A binder to this site on a bacterial DUF5615 domain-containing protein faces a problem of mixed charge. An acid-rich C-terminal helix lies beside a helix bearing several basic side chains, with only small nonpolar patches among them, so the antibody Fv examined here must accommodate both charges and offset the cost of stripping water from them.

Target sequence: MDEEVILSHLEALAHSLGIKVRYEDLAGETAFSAGGLCRIKNQQVIIVNERAPVREKTRTLAKALSRFDLNQVYIRPALRDFLEEEREAEV

Starting Fv: VH: QVQLQQPGAELVRPGASVKLSCKASGYTSTTIVINWFKQRPDQGLEWIGRINLKKGRKHYNQKFKDKAILTVDRSSSTAYMQLSSLTSEDSAVYYCTREELGSSDEDIKEYWGQGTSVTVSS VL: DVVMTQTPLSLPVSLGDQASISCRSSQTEGILPWNMTLHWYLQKPGQSPKLLIYKNSNRYSGVPDRFSGSGSGTDFTLKISRVEAEDLGVYFCSQTYNFVRTFGGGTKLEIK

Predicted starting complex, target first:
Amino acid sequence: MDEEVILSHLEALAHSLGIKVRYEDLAGETAFSAGGLCRIKNQQVIIVNERAPVREKTRTLAKALSRFDLNQVYIRPALRDFLEEEREAEV
Amino acid sequence: QVQLQQPGAELVRPGASVKLSCKASGYTSTTIVINWFKQRPDQGLEWIGRINLKKGRKHYNQKFKDKAILTVDRSSSTAYMQLSSLTSEDSAVYYCTREELGSSDEDIKEYWGQGTSVTVSS
Amino acid sequence: DVVMTQTPLSLPVSLGDQASISCRSSQTEGILPWNMTLHWYLQKPGQSPKLLIYKNSNRYSGVPDRFSGSGSGTDFTLKISRVEAEDLGVYFCSQTYNFVRTFGGGTKLEIK
Repeated sequence: MDEEVILSHLEALAHSLGIKVRYEDLAGETAFSAGGLCRIKNQQVIIVNERAPVREKTRTLAKALSRFDLNQVYIRPALRDFLEEEREAEV
Repeated sequence: QVQLQQPGAELVRPGASVKLSCKASGYTSTTIVINWFKQRPDQGLEWIGRINLKKGRKHYNQKFKDKAILTVDRSSSTAYMQLSSLTSEDSAVYYCTREELGSSDEDIKEYWGQGTSVTVSS
Repeated sequence: DVVMTQTPLSLPVSLGDQASISCRSSQTEGILPWNMTLHWYLQKPGQSPKLLIYKNSNRYSGVPDRFSGSGSGTDFTLKISRVEAEDLGVYFCSQTYNFVRTFGGGTKLEIK
């Protein structure tokens, strides 16, 4: 599956969960702290580094969304497999 | 307490194959991943691959892709690793681990088997 | 392929000393939080490795707070604030990058 297609589906998933996705220029001090899930004014927001390649953007979204219990959420089978595969790799 | 059961030792001849077992005890409703590792005293610890116990999804370290085959038997909750075309370089302790993935990526439990010592000798 | 370089190979200490173990990743491009998962393990003599620190700085359940992990980019450090006898053994760092896990060569923490 094309990484841009995966990114689009992850953005849609975030929106369906009521989670805002913001792209920001994170010319940050470390690559490991750039972007991620945060809470702004009682709203959950995923910050994605605007400068990051598509692959890195998809992984930022996938990691942030993995913090939610997605077991009761409809997710396209291929996208669910992608999210599960990412989690399995980190252990 | 959760346990992973591995045979203690296997003695095999060069050129043969061996199938190592890793029996996961203890039920959980969460996702279980089994990872496999090779350890030699002078070579350190190497990751061989992983397999999802329920779905059978697997990934291999490219170094081991032609050496190891990972499978699961869901009915017995047992993961297997078959090593083929054995040489002295395959003599090592082989560990399996059980990772239980909770509802979030911060909810992880990890258990190690005791290891199987494989000796390849003529 | 990623190479993890640990230093020192052997670290002799007295009980109560502070100990510091370094781990460096050869992966210099695409090093981002989602791409790099850095763990620390302790293997005591005759035992299986055990997880100490996962994802750079998180202590695993039951690990004392004298253990801390830190670092960024390609350079990571495990610190033990006051070494106790049960801390002796071989320490490994591990990195997962693009679904592949690699280990450092190990650091043996031992009594002077």

All structures and binding effects are computed, and only experiments could confirm them. Numbering is sequential along each chain. Antibody residues are marked heavy or light, and unmarked residues belong to the target. Each mutant is compared with the template, the best design up to that point.

Heavy Arg57Lys gives a predicted loss and is discarded. In the template, this CDR-H2 arginine forms salt bridges with Asp81, Glu84 and Glu88 and rests against Glu85. The mutant cannot be placed reliably on the target. Lysine keeps the charge, but its single ammonium group probably cannot span several carboxylates as the broad guanidinium does.

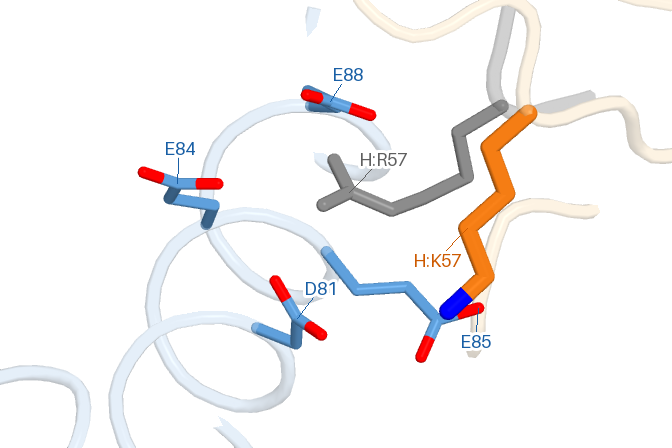
Heavy Arg57Lys overlaid on the template pose near Asp81, Glu84, Glu85 and Glu88, with the old side chain gray, the new one orange and target residues blue. Throughout, dashed lines are the polar contacts of just the one model drawn; the text follows the consensus of the predictions, so the two can differ.

Heavy Glu106Leu is predicted to stabilize the complex and enters the template. The CDR-H3 glutamate has no persistent partner, and leucine only grazes Arg67. Elsewhere, heavy Thr31 gains a hydrogen bond to Glu84 and heavy Val33 packs against Val91, while light Arg101 loses its bond to the Val91 backbone. The benefit may be indirect, arising from removal of an unpaired charge near the interface.

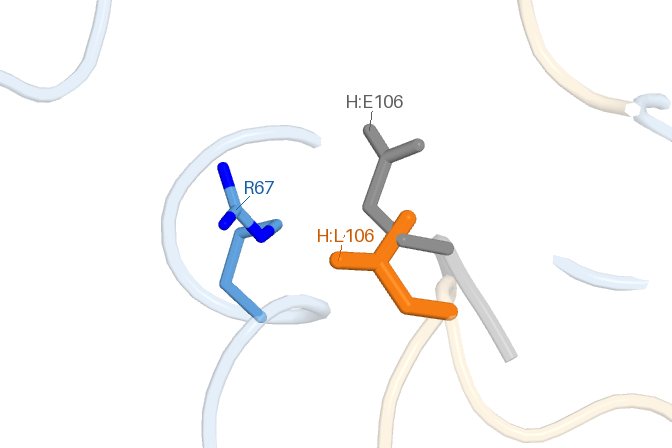
Heavy Glu106Leu beside Arg67.

Combining heavy Asn35Ala, heavy Gly102Asp, light Leu32Ala and light Arg101Met produces a large predicted loss, and the template stands. Beforehand, heavy Gly102 makes a backbone hydrogen bond to Arg87, light Leu32 packs against Glu56, and the other two residues skim the target's C terminus. No dependable pose remains. Aspartate could strain a turn suited to glycine, but no single substitution can be blamed.

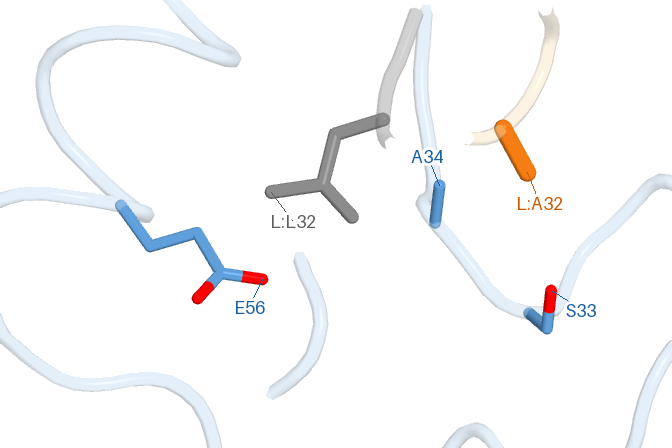
Light Leu32Ala overlaid on the template pose near Ser33, Ala34 and Glu56.

The light-chain set Pro33His, Lys55Leu, Phe99Leu and Arg101Asn is predicted to destabilize the complex strongly and is dropped. In the template, light Pro33 contacts Ala34, light Phe99 lies against Arg59 and Ala89, and light Arg101 brushes Glu90 and Val91. Light Lys55 pairs with Glu90, although it also sits near the like charge of Lys63. The mutant's placement is uncertain. Removing two positive charges near the acidic terminus is one plausible cause.

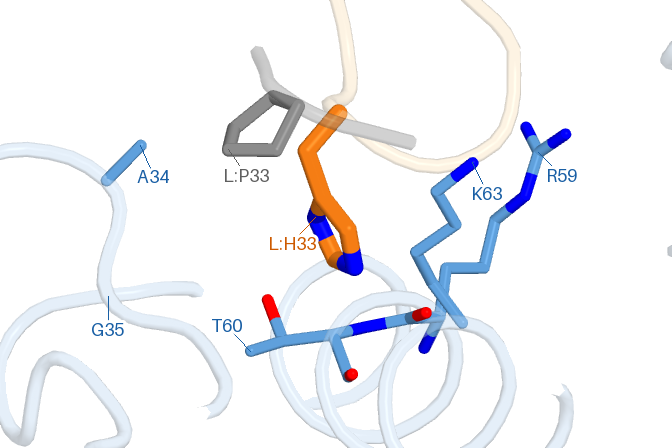
Light Pro33His overlaid on the template pose near Ala34, Gly35, Arg59, Thr60 and Lys63.

Light Trp34Leu also brings a large predicted loss and is not kept. The CDR-L1 indole lies across Glu56, Arg59 and Lys63, whereas the mutant has no well-defined binding mode. Leucine may crowd this polar surface without supplying the flat face and hydrogen-bond donor of tryptophan.

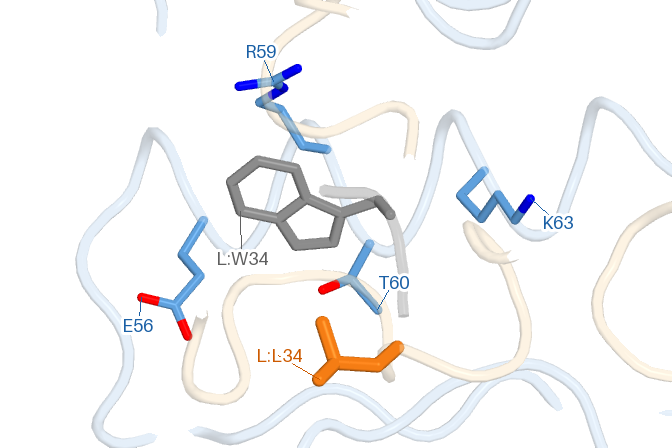
Light Trp34Leu overlaid on the template pose near Glu56, Arg59, Thr60 and Lys63.

With heavy Ser104Thr there is a predicted gain, and the substitution is retained. Serine at this CDR-H3 position packs against Arg67 and bonds through its backbone to Arg87. Threonine keeps both interactions and extends the packing to Phe68 and Asp69, suggesting that its extra methyl group fills spare room. Light Trp34 also gains a hydrogen bond to Thr60, and light Lys55 no longer lies close to Lys63.

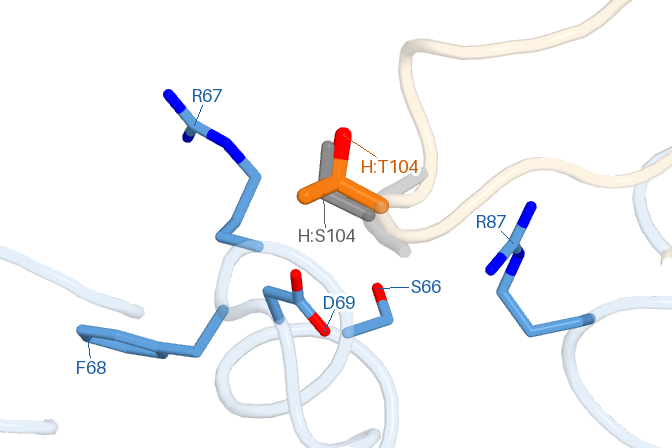
Heavy Ser104Thr with Ser66, Arg67, Phe68, Asp69 and Arg87.

Light Trp34Gly yields a predicted gain and is carried forward. Tryptophan contacts Ala34, Arg59, Thr60 and Lys63, while glycine makes only glancing contacts with Phe32, Ala34 and Lys63. Its neighbors take up new ones: light Leu32 packs against Ala52 and bonds through its backbone to Glu56, and light Pro33 meets Phe32. The heavy Arg50 contact with Ala89 and the heavy Asp105 bond to Ser66 are lost. Glycine may let the loop reseat in a way that leucine, tested on an earlier template, does not.

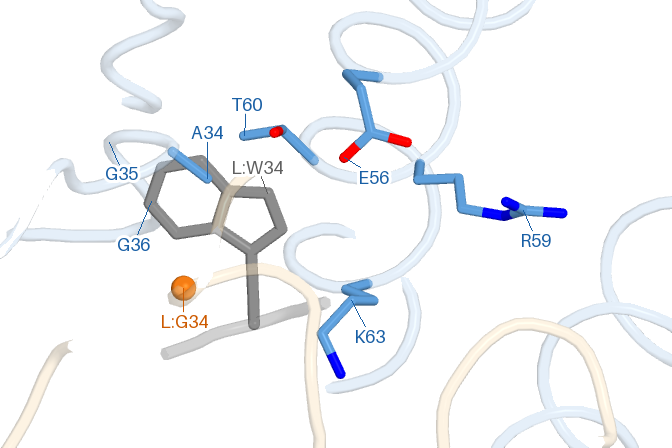
Light Trp34Gly near Ala34, Gly35, Gly36, Glu56, Arg59, Thr60 and Lys63.

Light Pro33Asn leaves predicted binding essentially unchanged, so the template keeps proline. Packing against Phe32 gives way to a backbone hydrogen bond to Thr60. Light Leu32 exchanges its Ala52 and Glu56 contacts for a backbone pairing with Gly35, light Asn35 bonds to the Thr60 backbone, and heavy Asp105 regains Ser66 but loses its packing with Arg87. These exchanges appear to cancel.

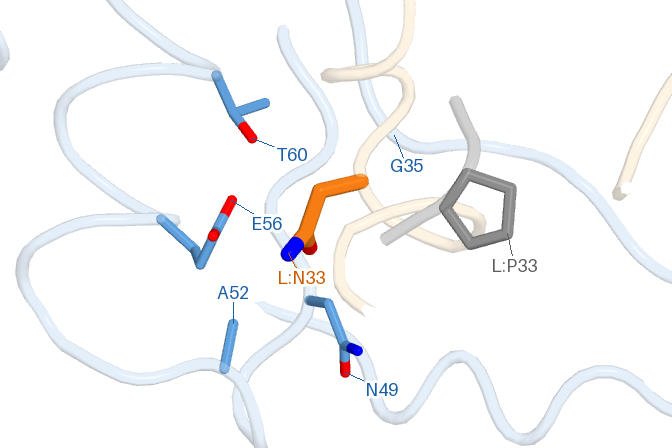
Light Pro33Asn near Gly35, Asn49, Ala52, Glu56 and Thr60, with the template overlaid on the new pose.

Heavy Ile108Leu together with light Ile31Ser, Pro33Asn and Asn98Ser is predicted to stabilize the complex, and all four enter the template. Heavy residue 108 moves from grazing Arg87 to packing against Val91, and light residue 31 gives up a marginal contact with Glu56. Light Asn33 replaces proline's Phe32 contact with hydrogen bonds to Asn49, Glu56 and Thr60. Light Ser98 keeps a bond to Arg59 but loses the one to Arg55. Heavy Arg50 and heavy His59 also engage Ala89. Because light Pro33Asn is neutral alone, the gain seems to need at least one of its companions.

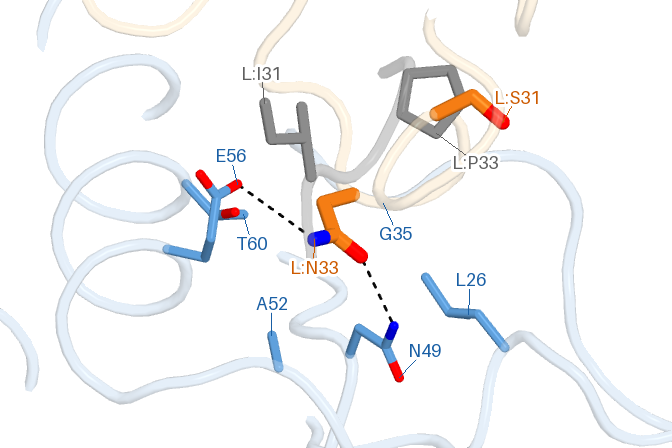
Light Pro33Asn and Ile31Ser near Leu26, Gly35, Asn49, Ala52, Glu56 and Thr60, with the previous template overlaid on the new pose.

Heavy Asp105Trp results in a predicted loss and is set aside. The CDR-H3 aspartate forms a salt bridge with Arg67, hydrogen-bonds to Ser66 and packs against Arg87. Tryptophan preserves the backbone pairing with Ser66 and packing with Ser66 and Arg67, but forfeits those three interactions, and heavy Ser103 leaves Asp69. Aromatic bulk seems a poor replacement for a carboxylate between two arginines.

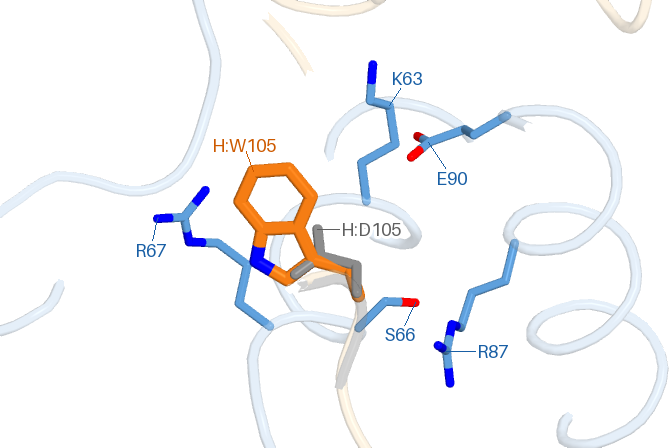
Heavy Asp105Trp with Lys63, Ser66, Arg67, Arg87 and Glu90.

Heavy Arg57Glu is predicted to destabilize the complex and is not adopted. The salt bridges to Asp81, Glu84 and Glu88 disappear, leaving the new carboxylate close to Glu88. Heavy Arg50 switches to a salt bridge with Glu88 and releases Ala89 and Val91. Together with the lysine result, this suggests that both the charge and the shape of arginine matter here.

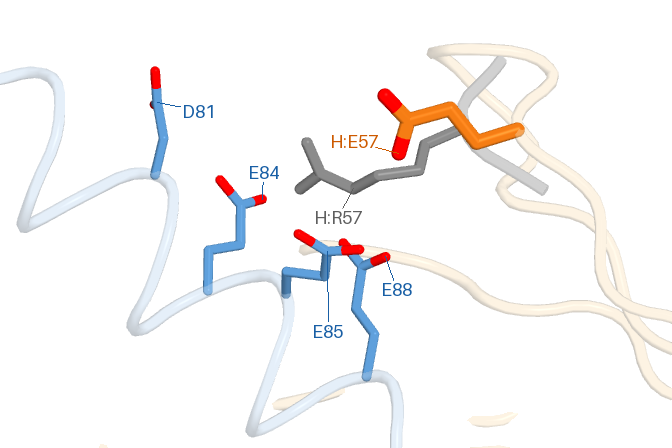
Heavy Arg57Glu with Asp81, Glu84, Glu85 and Glu88.

The mutant carrying heavy Arg57Leu, heavy Gly102Ala, light Leu32Tyr and light Ser98Val shows a large predicted loss and is discarded. In the template, these positions respectively pair with the acidic cluster, bond to Arg87, contact Leu26 and Gly35, and bond to Arg59. The mutant yields no credible pose. Loss of the arginine probably contributes, given the single substitutions there, but the four effects cannot be separated.

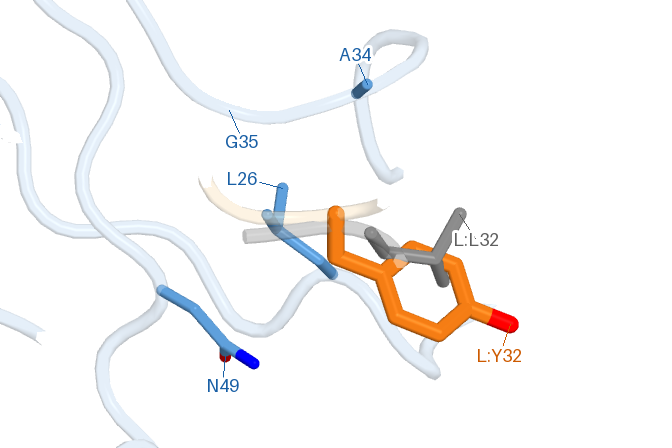
Light Leu32Tyr overlaid on the template pose near Leu26, Ala34, Gly35 and Asn49.

For heavy Asn35Asp and Asn52Ser with light Asn35Val and Phe99Leu, the predicted loss is again large, and the template is unchanged. The Fv adopts a different pose. Heavy residue 35 loses its bond to the Val91 backbone, and light residue 35 loses its bonds to Glu56 and Thr60 and its packing with Arg59 and Lys63. Heavy residue 52 shifts from Glu88 to Asp81, and light residue 99 from Glu85, Glu86 and Ala89 to Arg80. The three amides may jointly help fix the orientation, although none is tested alone.

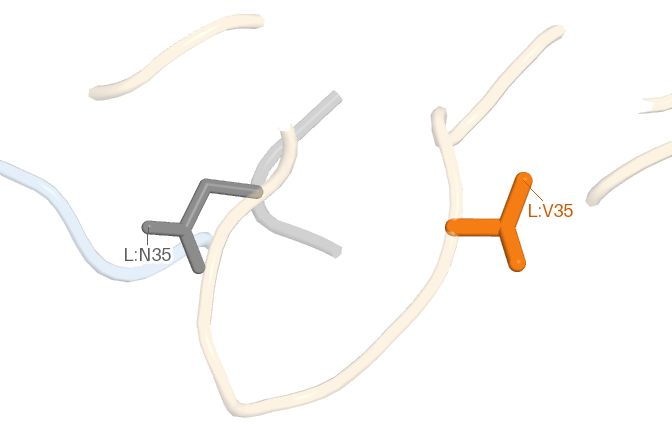
Light Asn35Val with the template overlaid on the new pose, where no target residue is near enough to be drawn.

Heavy Leu106Tyr is predicted to destabilize the complex markedly, so leucine stays. Both side chains pack against Arg67, but with tyrosine the adjacent heavy Asp105 loses its Arg67 salt bridge and its Ser66 hydrogen bond. The larger ring may disturb the geometry that its neighbor needs.

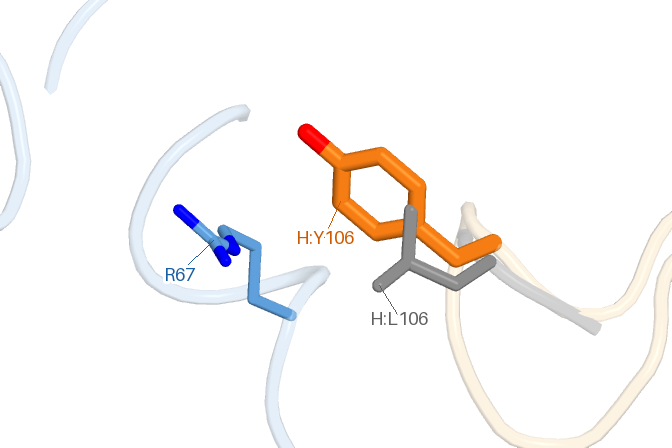
Heavy Leu106Tyr beside Arg67.

Heavy Val33Ile gives a predicted loss and is not retained. Either CDR-H1 residue packs against Glu88 and Val91. With isoleucine, however, heavy Arg50 loses its bond to Ala89, heavy His59 its packing with Ala89 and heavy Leu108 its packing with Val91, while light Glu29 approaches the like charge of Glu56. One extra carbon may be enough to displace the target's tail.

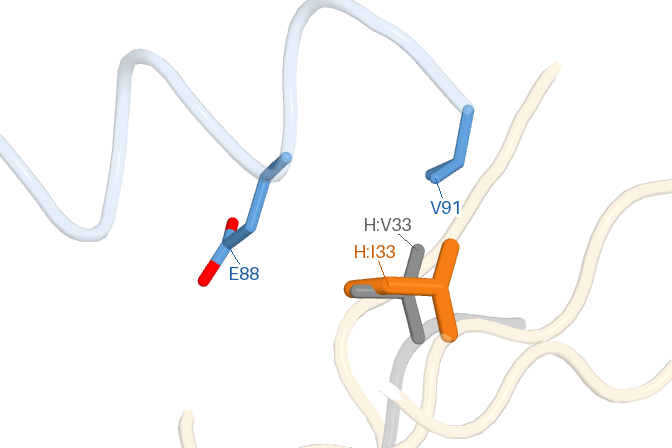
Heavy Val33Ile with Glu88 and Val91.

Light Lys55His causes a large predicted loss and is dropped. The CDR-L2 lysine forms a salt bridge with Glu90, and the mutant's position on the target is unresolved. Histidine is shorter and mostly uncharged at neutral pH, so it probably cannot maintain this pairing.

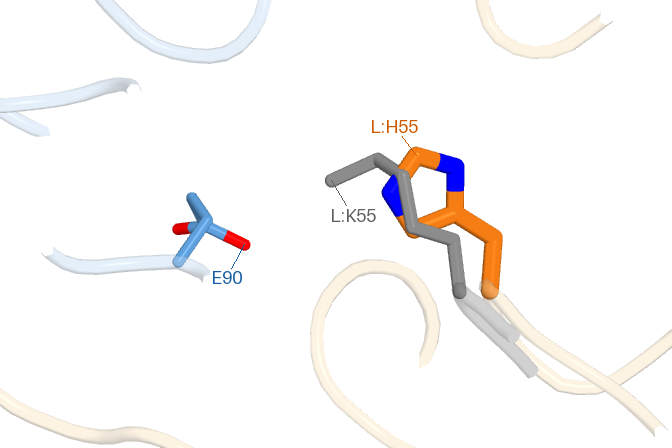
Light Lys55His overlaid on the template pose near Glu90.

The best design carries heavy Ser104Thr, Glu106Leu and Ile108Leu and light Ile31Ser, Pro33Asn, Trp34Gly and Asn98Ser. It shows a large predicted gain over the starting Fv, with a confidently modelled interface.

Final Fv: VH: QVQLQQPGAELVRPGASVKLSCKASGYTSTTIVINWFKQRPDQGLEWIGRINLKKGRKHYNQKFKDKAILTVDRSSSTAYMQLSSLTSEDSAVYYCTREELGSTDLDLKEYWGQGTSVTVSS VL: DVVMTQTPLSLPVSLGDQASISCRSSQTEGSLNGNMTLHWYLQKPGQSPKLLIYKNSNRYSGVPDRFSGSGSGTDFTLKISRVEAEDLGVYFCSQTYSFVRTFGGGTKLEIK

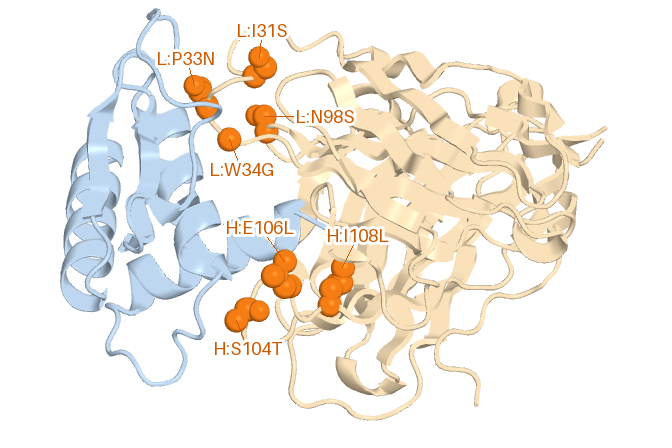
The final complex, with the target pale blue, the Fv pale orange and side chains that differ from the start shown as orange spheres.

The predictions favor charges matched locally to each patch: arginine at heavy 57 for Asp81, Glu84 and Glu88, lysine at light 55 for Glu90, and aspartate at heavy 105 for Ser66 and Arg67. They favor modestly sized packing residues, with valine at heavy 33 against Glu88 and Val91, threonine at heavy 104 against Arg67, Phe68 and Asp69, and leucine at heavy 106. Along the helix from Glu56 to Lys63, the preferred model has glycine at light 34 flanked by hydrogen-bonding asparagines, although the separate contributions of those amides are unproven. The predictions argue against weakening or reversing the paired charges, placing aromatic rings at heavy 105 or 106, enlarging heavy 33, and putting leucine at light 34.